User: The target is phospholipase A2 from Pteropodinae: MKGLLILAWFLACGVHTVPGSLLNLMWMIEEVTGKNALINYAFYGCYCGWGGHGTPKDATDWCCWEHDRCYGRMEDNGCKYWTIYKHRVTRGLVTCERGSRCQMGLCNCDRKLVYCLKKNLRSYNNRYRHFPSFCCT

The starting nanobody, numbered sequentially along its chain, is: QVQLQESGGGLVQAGGSLRLSCAVSGITISTYNMTWYRQAPGKQRELVAIIFSDGSKYMADSAKGRFTISRDNTKNTVYLQMDNLKPEDTAVYYCNANRDPYSYWGQGTQVTVSS

Folding the sequences together gives this model.
Amino acid sequence: MKGLLILAWFLACGVHTVPGSLLNLMWMIEEVTGKNALINYAFYGCYCGWGGHGTPKDATDWCCWEHDRCYGRMEDNGCKYWTIYKHRVTRGLVTCERGSRCQMGLCNCDRKLVYCLKKNLRSYNNRYRHFPSFCCT
Amino acid sequence: QVQLQESGGGLVQAGGSLRLSCAVSGITISTYNMTWYRQAPGKQRELVAIIFSDGSKYMADSAKGRFTISRDNTKNTVYLQMDNLKPEDTAVYYCNANRDPYSYWGQGTQVTVSS
């Protein structure tokens, strides 16, 4: 989820060039869920957008909690979250194209996230869309 | 007024099973997010399992496949079934009820897994 926050910061600061790696997650979220990633997920709950603390607020927030942990394992293994990978979406199914260990691992983290987000669209709560981190306990 | 009382802890050999209960009074658990946490000596408290008010259930990776969270709304009680216990599962287990801004905690029950 750090990628969405960094992307939002780049766009807010008027940066004309956005790293393609940050766009991977944004596009995959939008392709699978149909929701704009920055509007709907960049500041959601306690874990979507910024790795935080506290109990996940709902199932959507849990998806982000697990994604943060997935990225943490990748970083522990020497993989950078800005690694560019290729993916394809066909009828809501994400295929991670062959690449390095880091490319496949990060793509898989993102794939698991978007499936989790889609599964929980019915319980998505607008109340959590811009949730202040100090309320995360 | 609101009370969460954990029970079912104790000493068990590795590979064994325990069922923790969290009996709740003063609130109706079906409208709350119910969470099991644990804290081992010298470690930070960690999330084990959650059941959200809509009934969806999630388990931390350390507990997947071994622990099951459930609730019985007629008894106003939440359970944590713990199977294939390991020494690293030794901790005080806490129950939490959360519905912003309300959050309530139990006093915890000790689980000790001997090798």

Model: Every structure and outcome here comes from comparing computed models, not from measurement.

User: What does D100T in the binder's CDR3 do?

Model: It is predicted to impair binding severely. D100 rests against target K57 and forms a salt bridge with it, whereas the threonine candidate cannot be placed reliably on the target. The charge pair probably helps anchor the loop, and D100 stays.

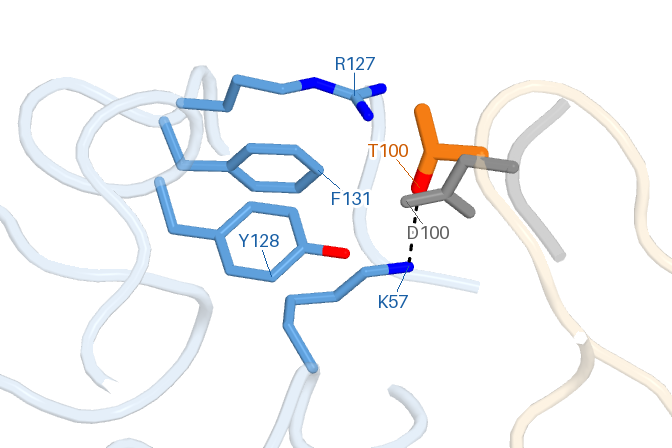
D100T near target K57, Y128 and F131, with the old side chain gray, the new one orange and target residues blue. Dashes in these pictures mark polar contacts in a single prediction; the discussion ignores those that don't recur across predictions.

User: What about F52L in CDR2?

Model: That is a large predicted loss. Binder F52 lies across target K57, D58, A59 and W62. Leucine gives no trustworthy binding arrangement, which suggests that a smaller hydrophobic group cannot replace the broad, flat ring.

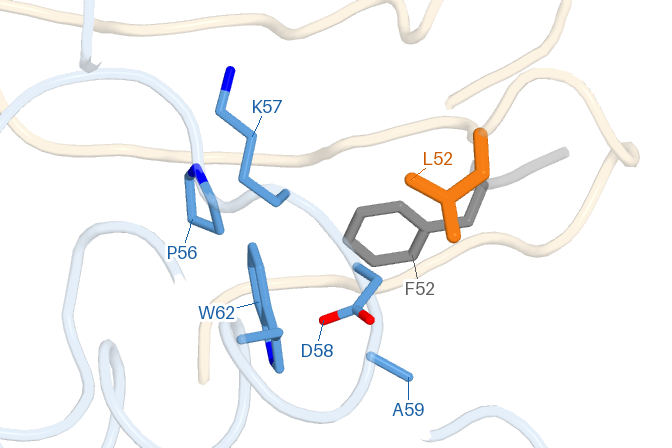
F52L beside target P56, K57, D58, A59 and W62.

User: How does Y58R in CDR2 fare?

Model: It is predicted to improve binding and becomes the working design. Arginine keeps tyrosine's contact with target W62 and its hydrogen bond to N120, but gives up A59. Elsewhere, binder N98 gains a hydrogen bond to target K57 and binder D100 meets target F131, while binder F52 leaves W62. The benefit may therefore come from how the wider interface settles.

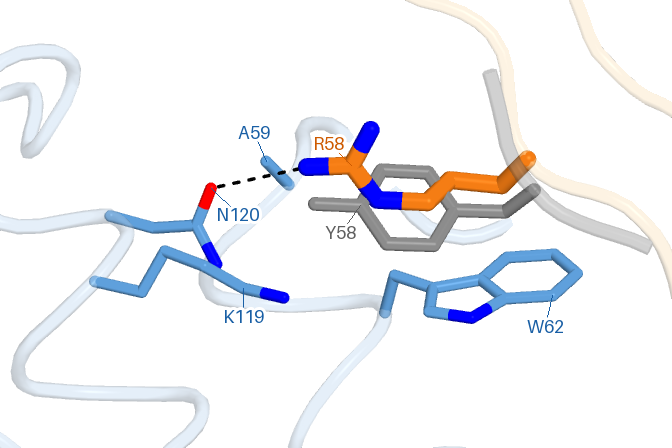
Y58R with target A59, W62, K119 and N120.

User: And N96H/S103N in CDR3?

Model: The pair is expected to help, and both join the working design. Binder position 96 only grazes target T55 before and after, while at 103 a faint contact with target T137 becomes a hydrogen bond. Asparagine's longer reach is a plausible reason, but neither substitution can be credited alone.

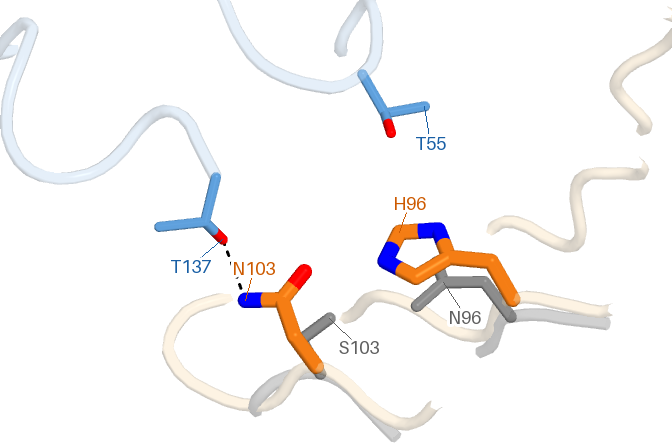
N96H/S103N with target T55 and T137.

User: What happens with S56Q in CDR2?

Model: It brings a large predicted gain and is carried forward. Serine has no consistent partner, but glutamine hydrogen-bonds to target S123. The longer polar side chain apparently spans a gap, outweighing the loss of contact between binder L47 and target W65.

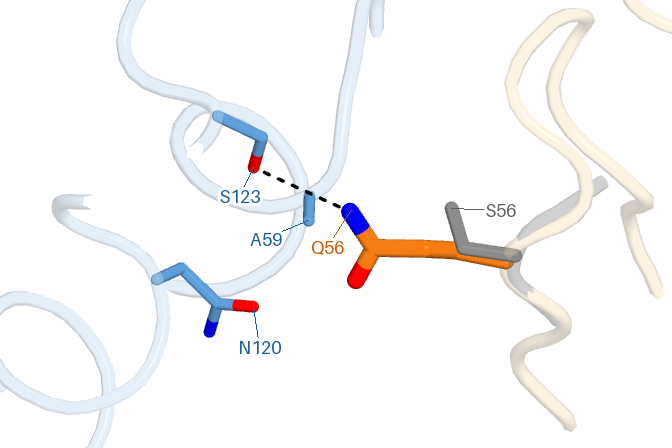
S56Q near target A59, N120 and S123.

User: How about N98Y in CDR3?

Model: This is expected to hurt badly, so N98 stays. Tyrosine still hydrogen-bonds to target K57 and also leans against it, and binder F52 regains target W62. However, binder D100 loses its salt bridge to K57. The bulky ring may disrupt a charge pair worth more than the added contacts.

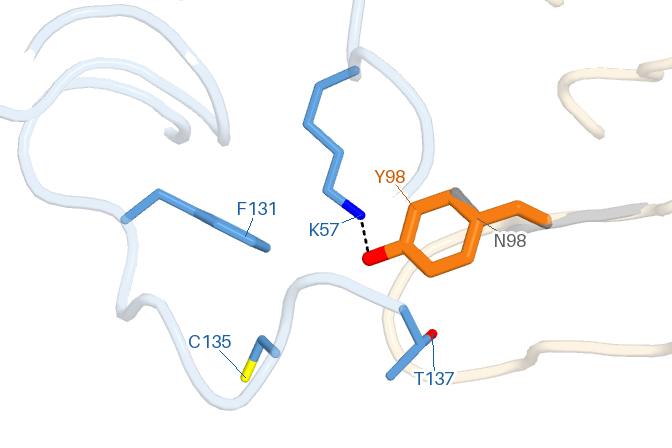
N98Y among target K57, F131, C135 and T137.

User: What does I50F in CDR2 do?

Model: It is predicted to be very harmful. Isoleucine contacts target W62, and phenylalanine extends that to T55 and P56. Binder D61 gains a salt bridge to target R73, but binder T35 loses target T55 and binder Q56 loses its bond to target S123. The larger side chain seems to shift the binder away from useful contacts.

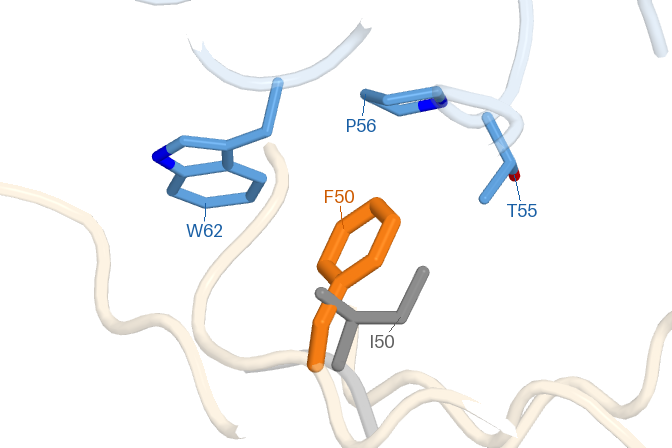
I50F with target T55, P56 and W62.

User: And F52E in CDR2?

Model: A large loss is predicted. In the working design, F52 covers target K57, D58 and A59, while glutamate yields no dependable model of the complex. Removing the ring and bringing a negative charge near target D58 are both possible causes.

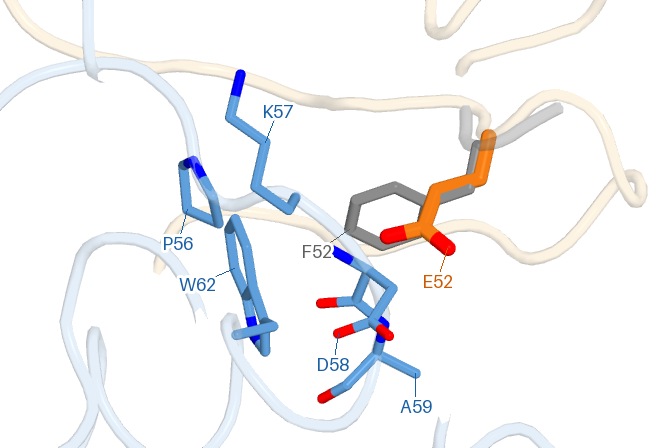
F52E laid onto the earlier design's pose, with target P56, K57, D58, A59 and W62.

User: How does D54E in CDR2 compare?

Model: It is predicted to impair binding and is not kept. Aspartate just brushes target S123, and glutamate brushes D58 as well. Binder D61 gains a salt bridge to target R73, while binder T35 loses target T55. Bringing two acidic groups closer may be unfavorable, though such faint contacts explain little.

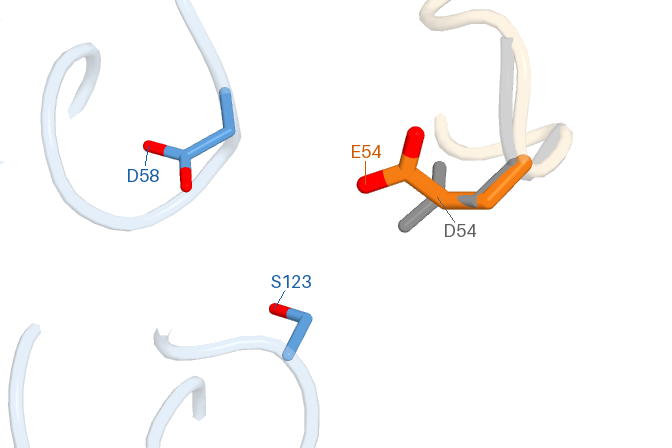
D54E near target D58 and S123.

User: What about T31I/R58K, in CDR1 and CDR2?

Model: This candidate is expected to hurt. Binder position 31 makes no lasting contact with either side chain. At 58, lysine still lies against target W62, but it lacks arginine's hydrogen bond to N120 and sits near the target's positively charged K119. That is a plausible cost, although T31I may contribute.

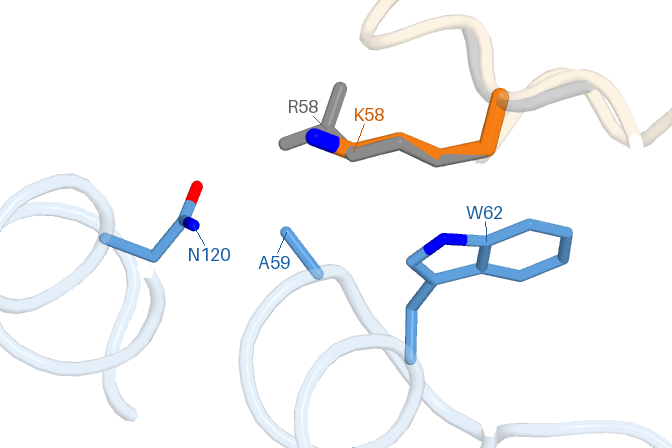
R58K with target A59, W62 and N120.

User: What comes of T35Y in CDR1?

Model: It is predicted to impair binding sharply. Threonine rests against target T55, and tyrosine adds hydrogen bonds to T55 and the backbone of target P56. Binder L47 and I50 also gain contacts with target W65 and P56, respectively. But binder Y37 trades its hydrogen bond to T55 for simple packing, and binder D100 loses target F131. A second tyrosine may crowd a spot that Y37 already serves.

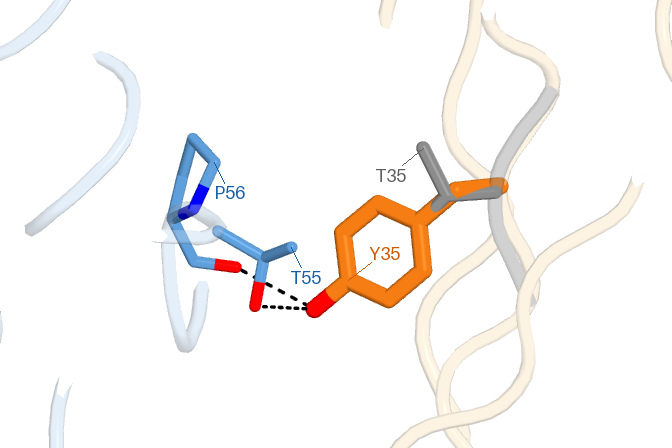
T35Y beside target T55 and P56.

User: And N98H in CDR3?

Model: It is a predicted loss. Histidine keeps the hydrogen bond to target K57 and adds packing there. Binder F52 regains target W62, while binder T35 loses target T55. The salt bridge from binder D100 survives, perhaps explaining why histidine costs less than tyrosine, but neither ring seems to fit as well as asparagine.

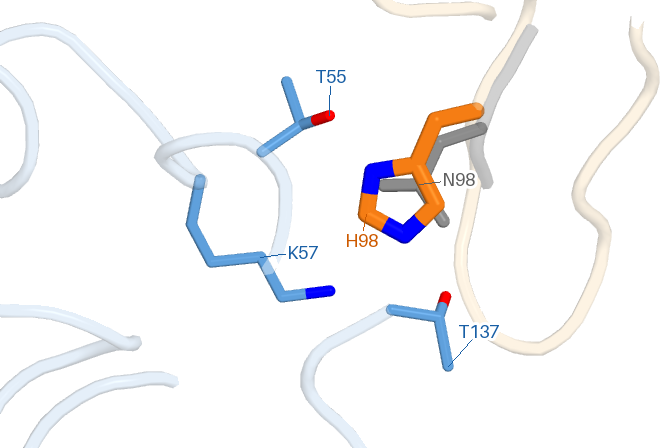
N98H with target T55, K57 and T137.

User: How does F52Y in CDR2 fare?

Model: It is predicted to be harmful, so F52 remains. The ring's contacts move from target K57, D58 and A59 to P56, K57 and D58, with new hydrogen bonds to the backbone of P56 and D58. Meanwhile, binder T35 loses target T55 and binder D100 loses target F131. Keeping a ring appears less costly than leucine or glutamate, but accommodating the hydroxyl may disturb the fit.

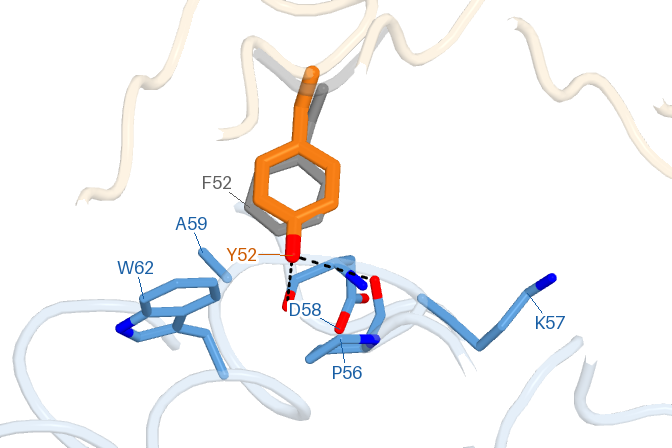
F52Y beside target P56, K57, D58, A59 and W62.

User: What does N33R/R58A, in CDR1 and CDR2, do?

Model: The pair is expected to hurt greatly. Binder N33 hydrogen-bonds to the backbone of target K57, whereas arginine presses against T55 and K57, bringing two positive charges together. Alanine at 58 keeps target W62 but loses the bond to N120. Binder T35 and Y37 lose their interactions with target T55, and binder N98 its bond to K57. A new salt bridge from binder E46 to target R69 and a contact from binder A60 to target W65 do not compensate. Either substitution, or both, could be responsible.

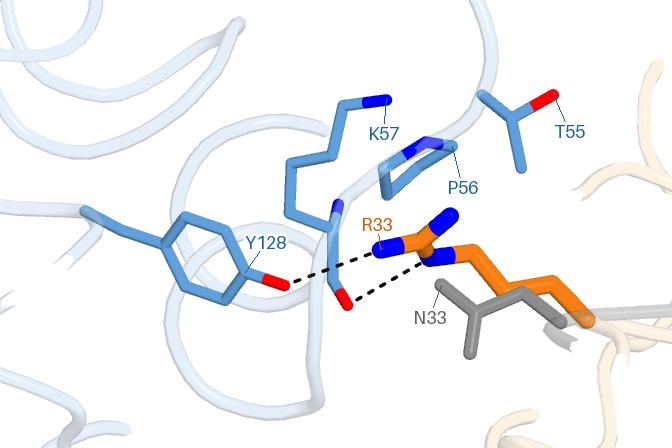
N33R among target T55, P56, K57 and Y128.

User: And H96N/N98D in CDR3?

Model: This candidate is predicted to impair binding, leaving the working design unchanged. Binder position 96 remains in marginal contact with target T55. At 98, the hydrogen bond to target K57 becomes a salt bridge, while binder T35 loses T55. A second acid may add little when binder D100 already pairs with K57, but its effect cannot be separated from the reversal at 96.

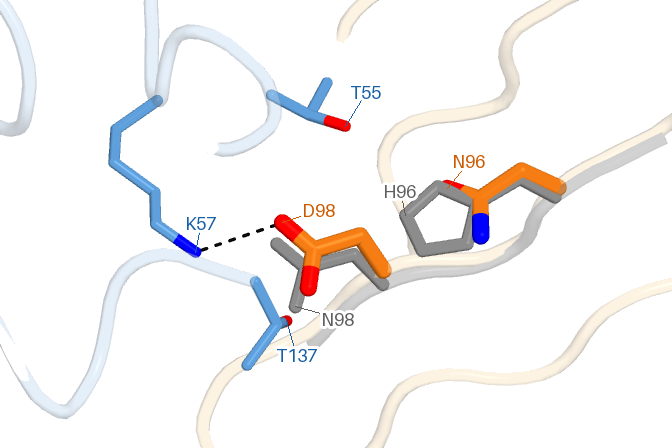
H96N/N98D with target T55, K57 and T137.

User: Which design comes out best overall?

Model: The one carrying S56Q/Y58R/N96H/S103N, which has a confidently modelled interface and a large predicted gain over the start. Its sequence is: QVQLQESGGGLVQAGGSLRLSCAVSGITISTYNMTWYRQAPGKQRELVAIIFSDGQKRMADSAKGRFTISRDNTKNTVYLQMDNLKPEDTAVYYCHANRDPYNYWGQGTQVTVSS

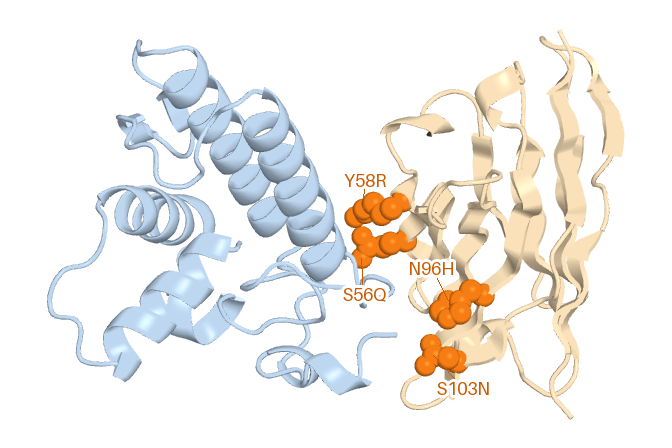
The whole final complex, with the target pale blue, the binder pale orange and side chains that differ from the start as orange spheres.

User: What does this target want from a binder?

Model: The predictions favor a close fit around the target's stretch from T55 to A59 and the nearby helix residue W62. Target K57 is central, taking a salt bridge from an acidic side chain at binder position 100 and hydrogen bonds from compact amides at 33 and 98. Phenylalanine is preferred at binder 52, covering target K57 through A59. The binder's aliphatic L47 and I50 meet W62, while its small T35 and the hydroxyl of framework Y37 engage target T55.

Around that core, the models favor polar side chains with enough reach to form hydrogen bonds: binder Q56 to target S123, binder R58 to target N120, and binder N103 to target T137, the last supported only together with binder H96.

They disfavor removing the acid at binder 100 or the ring at 52, adding rings at 35, 50 or 98, and lengthening the acid at 54. Positive charges close to target K57 or K119 also look unfavorable, though that evidence comes from paired substitutions. Extra contacts often accompany weaker predicted binding when they displace existing ones with target T55, K57 or S123.